# Reading a nanobody interface, mutant by mutant

The target is an Ig-like domain-containing protein from Haplochromini, possibly a single domain of it.

Target sequence: FLSSLFYLSVFFCSLSVPPPQVVNVTDADESVLLPFKTTAVLPQHVTVEWTLTEPTERMVHVYESGNNQPDNQDQDYKDRTEMKEDPLRTGDLSLTLKKPRLTDSGIYTCTVCNKDGHMLLQRVVTLRWKQSAS

Starting nanobody, numbered sequentially: QVQLQESGGGLVQAGGSLRLSCAASGISVRGKILAWYRQTPGKQRERIAIISGDGITDYVDSVKGRFTISRDDAKNTMYLQMNSLIPEDTAVYYCNLFAVEFGQTIMFWGRGTQVTVSS

This is the structural model for those sequences.
């Protein structure tokens, strides 16, 4: 629902921003990358959350720096998600989703929040299940 | 560190005016799309004004004619002039910057500034 309203906000103005990137995946892929690389210098104490926001909200992956990492991950994503080492120093916040399924299709939002819960950076990526060519 | 910092919010009576500023540091605003969003409790952030790198603007109908977005790239700053304020404009106002890096659109957010319009 939050992602739906976010997309509606983009559609309410005639001056558009670039649409969210679409990443295509099939049953032949052993994994898929949801890309998020930035040159921005990130604070040391942030939370990085990858969330499926459409069709239903699900917590996909949580990275929390400087603290015990809470495991709020949705069980359907357990053991299937990976981020690169030292993502805050490198600026590579990309998520690898292993053994992709048709039900993984949807809109993914990555949000970087500071320690006070304020949103700093955000990226939206659409994961689309591609049908085989006929 | 990239930081967007809003200022200029506060309490104002209906019919009044406010000017919001958003100062960017750690990233240049030049050539980038900038926007103002607002959020009321229990609702999603909505984009109310947007300005392209070349200065082309657009607004949602509810603020058109009353609000003006502008940019000063030399000062690395965006503004929102808010005139003829009504109580329905009460919200937290957020600065937003759209950057493209490695072919990826990334949104940077400010911390927000409260605007309260009393009747």
């Amino acid at each position: 629902f939050l992602s739906s309203l976010f997309y509606l906000s983009v559609f309410f103005c005639s001056l558009s921003v670039p649409p969210p990137q679409v990443v295509n995946v099939t049953d032949a892929d052993e994994s898929v990358l949801l890309p998020f690389k930035t040159t921005a210098v990130l604070p040391q104490h942030v939370t990085v959350e990858w969330t499926l926001t459409e069709p239903t909200e699900r917590m996909v992956h949580v990275y929390e720096s400087g603290n015990n990492q809470p495991d709020n991950q949705d069980q359907d994503y357990k053991d299937r998600t990976e981020m690169k080492e030292d993502p805050l120093r490198t600026g590579d916040l990309s998520l690898t989703l292993k053994k992709p399924r048709l039900t993984d299709s949807g809109i993914y939002t990555c949000t970087v929040c500071n320690k006070d819960g304020h949103m700093l950076l955000q990226r939206v990526v659409t994961l689309r299940w591609k049908q085989s060519a006929s | 560190q990239v930081q967007l910092q809003e200022s200029g919010g506060g309490l104002v009576q209906a019919g009044g005016s406010l000017r919001l500023s958003c100062a960017a540091s750690g990233i240049s605003v030049r050539g980038k799309i900038l926007a103002w969003y607002r959020q009321t409790p229990g609702k999603q952030r909505e984009r109310i004004a947007i300005i392209s790198g070349d200065g082309i603007t657009d607004y949602v109908d509810s603020v058109k004619g009353r609000f003006t977005i502008s940019r000063d790239d030399a000062k690395n700053t965006m503004y929102l002039q808010m005139n003829s304020l009504i109580p329905e404009d009460t919200a937290v106002y957020y600065c937003n910057l759209f950057a493209v890096e490695f072919g990826q659109t990334i949104m940077f957010w400010g911390r927000g500034t409260q605007v309260t319009v009393s009747s």

All structures and binding effects here come from computation, not experiment.

## Mutant 1

Problem: Binder I56, in CDR2, grazes target L15, while F98, in CDR3, rests against target V17. What does I56F/F98E do?

Solution: The pair is expected to help, and this mutant becomes the parent. F56 has no lasting target contact, and E98 only brushes target P18. These sparse contacts do not explain the gain.

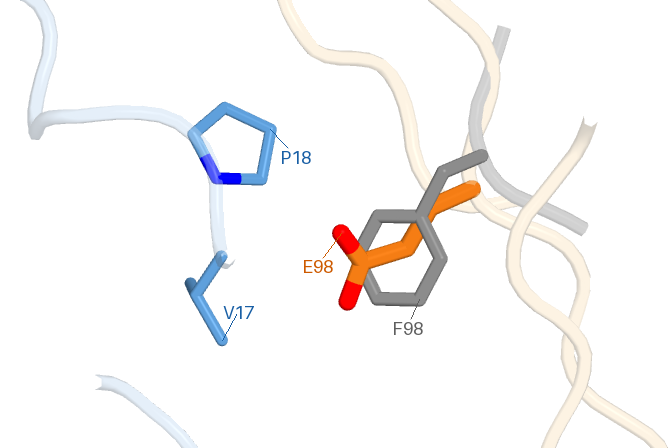
F98E beside target V17 and P18, with the old side chain gray, the new one orange and target residues blue. Dashes in these pictures mark polar contacts in a single prediction; the text goes by what most predictions agree on, which may be fewer bonds.

## Mutant 2

Problem: Binder D58, in CDR2, lightly touches target L15. E101, in CDR3, hydrogen-bonds to target loop residues T38 and T39, including the T39 backbone. How does D58L/E101D fare?

Solution: It is expected to hurt, so the parent stays. L58 grazes target S14, D101 keeps the hydrogen bonds, and binder F102 gains contact with target T38. The shorter aspartate may bond with poorer geometry, but the leucine could equally be responsible.

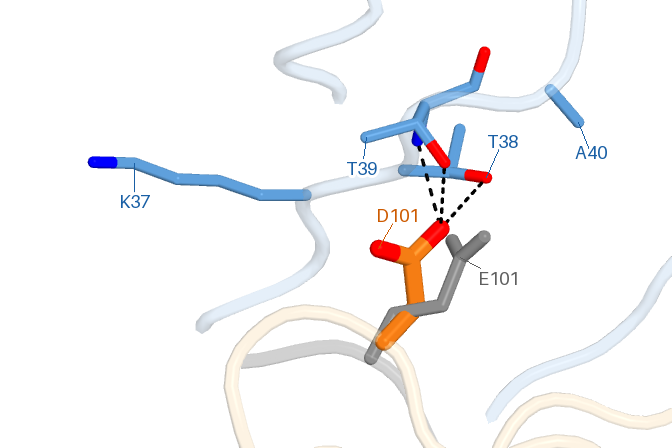
E101D with target K37, T38, T39 and A40.

## Mutant 3

Problem: Binder I106, in CDR3, nestles among target F36, T38 and L121, and D58 skims target L15. What follows from D58E/I106T?

Solution: These substitutions are expected to hurt. E58 reaches target Y7 and F11. T106 keeps F36 and L121 and hydrogen-bonds to target R123, but leaves T38. Binder Q104 also bonds to R123, while losing target F36 and its bond to the K37 backbone. A smaller, polar residue at 106 probably suits this largely hydrophobic patch less well.

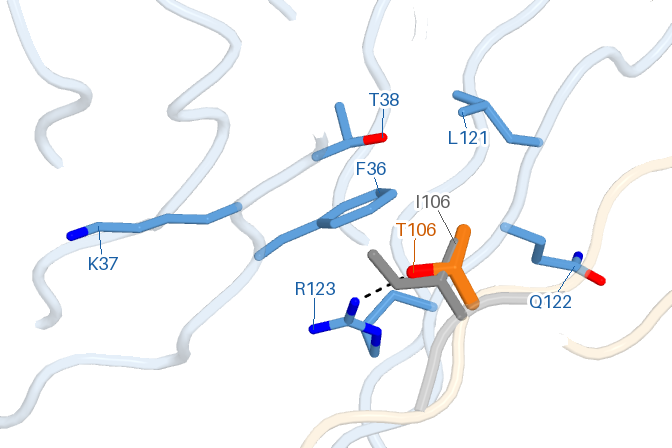
I106T among target F36, T38, L121 and R123.

## Mutant 4

Problem: Binder Y59, in CDR2, has no stable target contact, whereas I106 meets target F36, T38 and L121. What about Y59F/I106R?

Solution: This mutant is expected to hurt greatly. No reliable bound arrangement emerges, so its contacts are unknown. Forcing a long, charged arginine between hydrophobic side chains is a plausible cause.

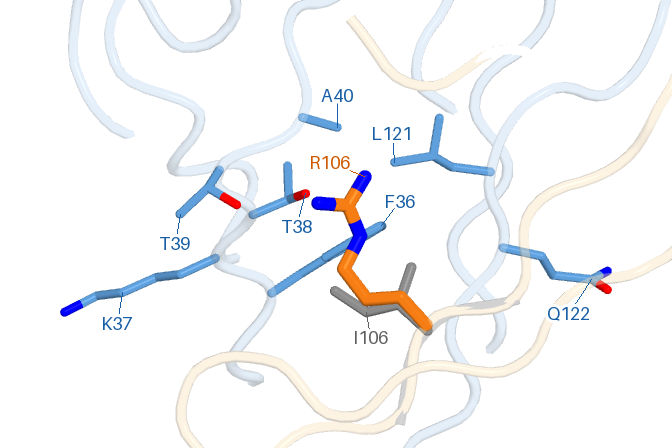
I106R laid onto the parent's pose, near target F36, T38 and L121.

## Mutant 5

Problem: Binder M107, in CDR3, lies against target strand residue Q122, and their backbones share a hydrogen bond. D58 brushes target L15. Does D58E/M107F help or hurt?

Solution: It is expected to help, giving a new parent. F107 keeps the backbone bond without the packing, and E58 has no persistent contact. The binder shifts, and its framework V2 gains a backbone hydrogen bond with target V41. That reseating may explain the benefit, though neither substitution can be credited alone.

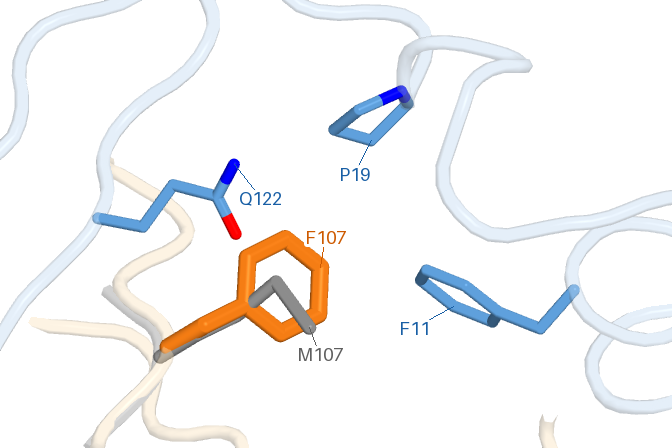
M107F with target F11, P19 and Q122.

## Mutant 6

Problem: Binder F102, in CDR3, leans on target K37 and T39. Neither V29, in CDR1, nor Y59 steadily touches the target. What comes of V29I/Y59I/F102Y?

Solution: Together they are expected to hurt. Y102 keeps the same partners, and I29 and I59 find none. The pose moves and binder V2 loses its bond to target V41, which may account for the setback.

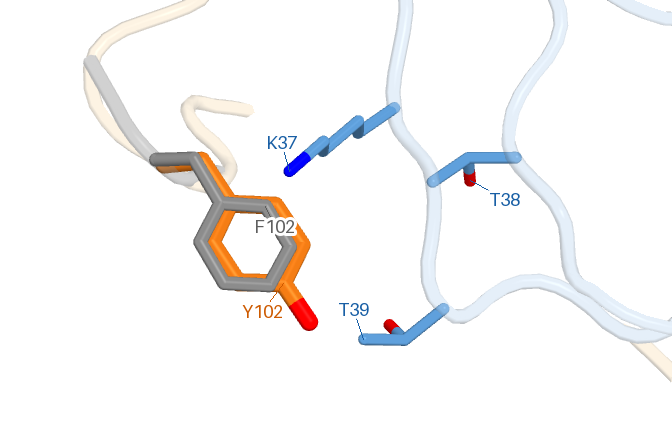
F102Y with target K37, T38 and T39.

## Mutant 7

Problem: Binder A99, in CDR3, lacks a regular target partner, while F102 contacts target K37 and T39. How does A99R/F102Y compare with the parent?

Solution: Here the change is expected to hurt badly. R99 hydrogen-bonds to target T39 and Y102 retains both contacts, but the binder shifts and its V2 loses target A40 and V41. Accommodating the bulky arginine may cost more than its bond returns.

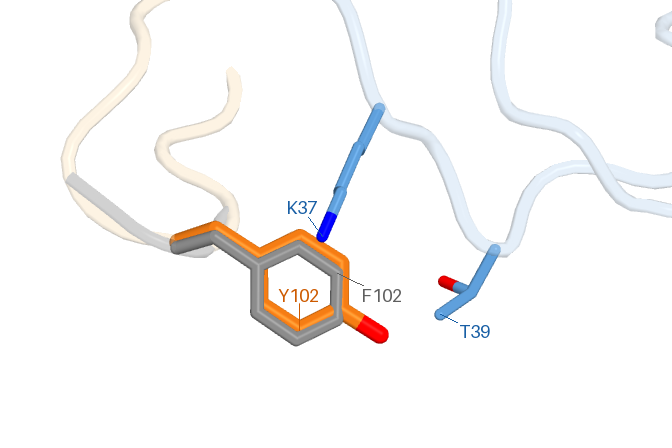
F102Y beside target K37 and T39.

## Mutant 8

Problem: Binder L34, in CDR1, and G53, in CDR2, make no sustained target contact. F102 sits against target K37 and T39. What does L34N/G53S/F102Y bring?

Solution: The trio is expected to help and is carried forward. N34 and S53 remain without partners, and Y102 keeps those of F102. The pose shifts, bringing binder framework R47 against target L15 and into a hydrogen bond with the S16 backbone. The benefit may therefore be indirect. Since F102Y also appears in mutants 6 and 7, tyrosine itself is no guarantee of a gain.

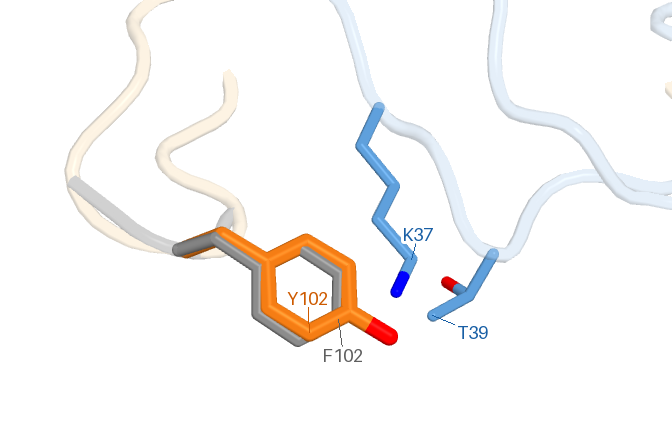
F102Y next to target K37 and T39.

## Mutant 9

Problem: Binder S53 has no steady partner, and F107 pairs with the backbone of target Q122. What if S53G/F107M restores the starting residues?

Solution: Reverting is expected to hurt. M107 keeps the backbone bond and regains packing against Q122, yet binder R47 loses its bond to target S16. Serine, phenylalanine or both may steady the binder's loops better than their flexible replacements.

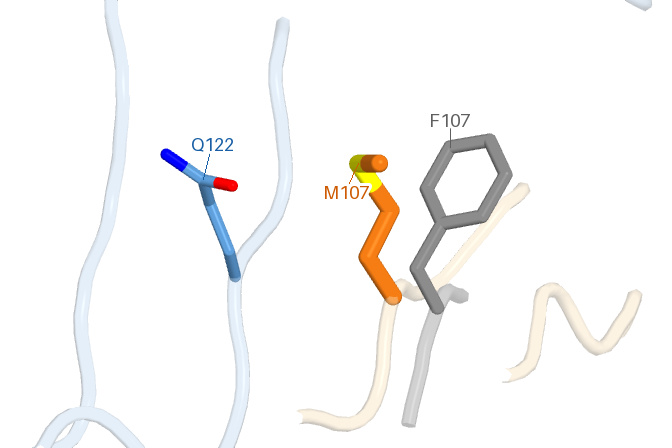
F107M beside target Q122.

## Mutant 10

Problem: In this parent, binder E58 rests on target L15, Y102 meets target K37 and T39, and F107 bonds to target Q122. What is the effect of E58V/Y102L/F107Q?

Solution: The combination is expected to hurt severely. V58 contacts target F12 instead, L102 keeps only K37, and Q107 preserves the backbone bond. Binder Q104 gains packing against K37, while R47 loses its bond to target S16. Removing a ring that spans K37 and T39 may contribute.

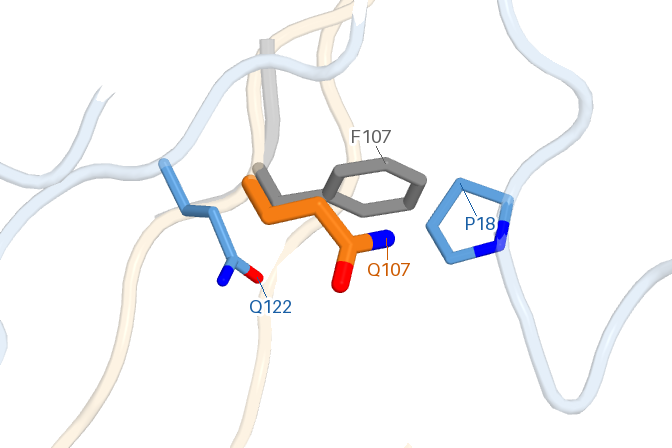
F107Q with target P18 and Q122.

## Mutant 11

Problem: Binder Y59 now grazes target L15, Y102 lies across target K37 and T39, and F107 bonds to the target Q122 backbone. Where does Y59R/Y102R/F107I lead?

Solution: It is expected to hurt a great deal, and the binder cannot be placed with confidence. Arginine at 102 might repel target K37, but the three effects cannot be separated.

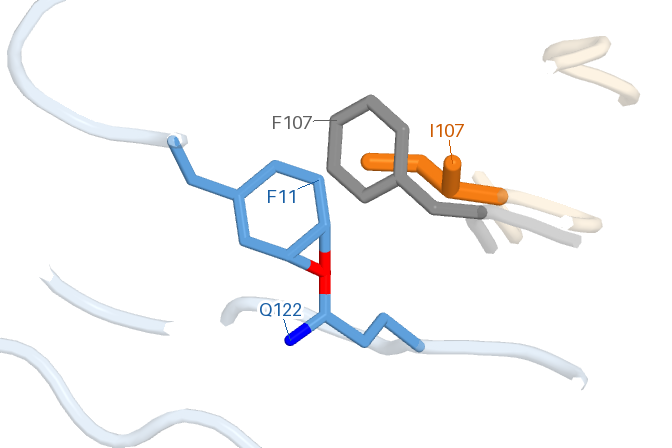
F107I with target F11 and Q122.

## Mutant 12

Problem: Binder E101 hydrogen-bonds to target T38 and T39, Y102 touches target K37 and T39, and I106 fits against target F36, T38 and L121. What happens with E101S/Y102H/I106M?

Solution: Replacing all three is expected to hurt sharply, leaving no trustworthy pose. Serine may be too short to reach the threonines, and histidine and methionine may fit their surfaces less snugly.

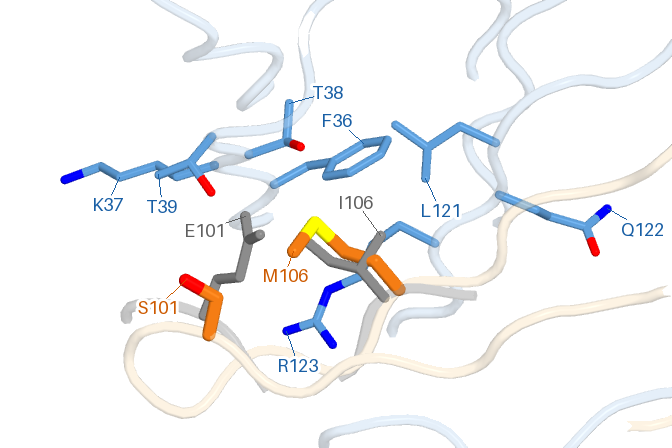
I106M and E101S near target F36, T38, T39 and L121.

## Mutant 13

Problem: Binder S53 lacks a stable contact, Y102 meets target K37 and T39, and F107 bonds to target Q122. How does S53G/Y102F/F107M turn out?

Solution: This reversion is expected to hurt. G53 stays unengaged, F102 keeps both partners, and M107 adds packing to its Q122 bond. The contacts do not explain the loss, though it agrees with mutant 9 in favoring S53, F107 or both.

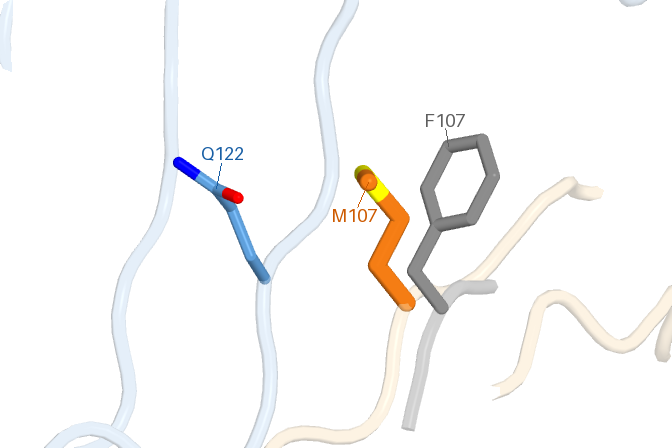
F107M next to target Q122.

## Mutant 14

Problem: Binder Q104, in CDR3, tucks against target P35, F36 and R123 and hydrogen-bonds to the K37 backbone. F107 bonds to target Q122. What should Q104E/F107L do?

Solution: The two are expected to hurt, although contacts are added. E104 keeps its interactions and also presses against K37, L107 adds packing to its Q122 bond, and binder T105 reaches target P18. Partly burying a charge may be costly even near target R123, or losing the ring at 107 may matter.

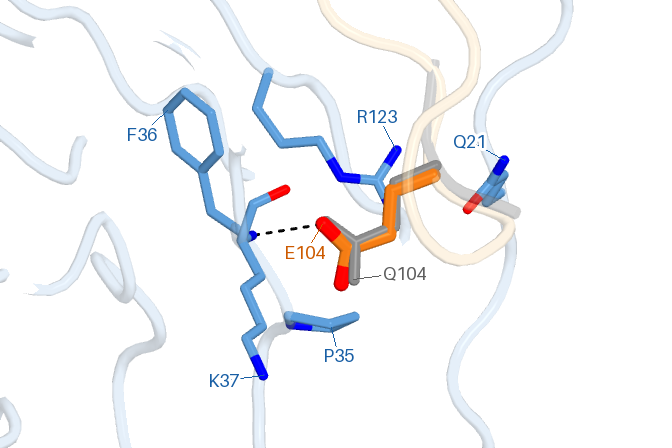
Q104E among target Q21, P35, F36, K37 and R123.

## Mutant 15

Problem: Binder Y59 skims target L15, and Y102 rests on target K37 and T39. What results from Y59F/Y102K?

Solution: This pair is expected to hurt greatly. Neither new residue holds a target contact. The pose shifts, and binder Q104 gains a bond to the target F36 backbone while R47 loses target L15 and S16. Lysine probably suits 102 poorly, as it replaces a flat ring with positive charge near target K37.

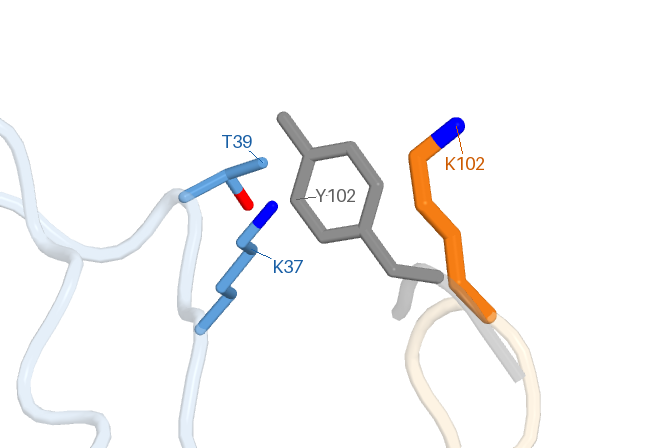
Y102K beside target K37 and T39.

## What this target wants

The best design is mutant 8, carrying L34N/G53S/I56F/D58E/F98E/F102Y/M107F. Relative to the start, these substitutions are expected to help greatly, and the interface is predicted with confidence.

Final sequence: QVQLQESGGGLVQAGGSLRLSCAASGISVRGKINAWYRQTPGKQRERIAIISSDGFTEYVDSVKGRFTISRDDAKNTMYLQMNSLIPEDTAVYYCNLEAVEYGQTIFFWGRGTQVTVSS

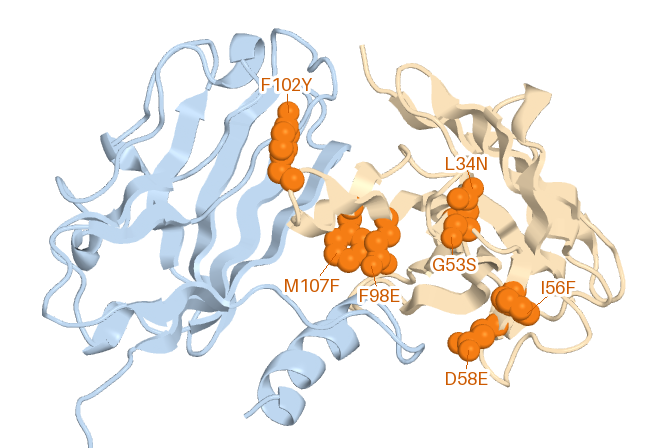
The final complex, with the target pale blue, the binder pale orange and side chains that differ from the start as orange spheres.

The predictions favor an interface carried by CDR3. Against the target loop from P35 to A40, they prefer binder glutamate at 101 for hydrogen bonds, tyrosine or phenylalanine at 102, and neutral glutamine at 104. Hydrophobic binder I106 and F108 bridge that loop and target L121. Binder T105, F107 and W109 use their backbones to bond along the target strand from L120 to R123, and the leading designs have phenylalanine at 107.

The favored pose also uses the binder's framework: V2 meets target A40 and V41, R47 bonds to the backbone of target L15 and S16, and R111 forms a salt bridge with target D116. Substitutions elsewhere can coincide with gains or losses at V2 and R47, so the whole interface deserves checking.

The predictions disfavor mutants with positive charge or leucine at 102, polar or charged residues at 106, shorter side chains at 101, glutamate at 104 or arginine at 99. Because every mutant combines substitutions, each of these preferences remains an inference.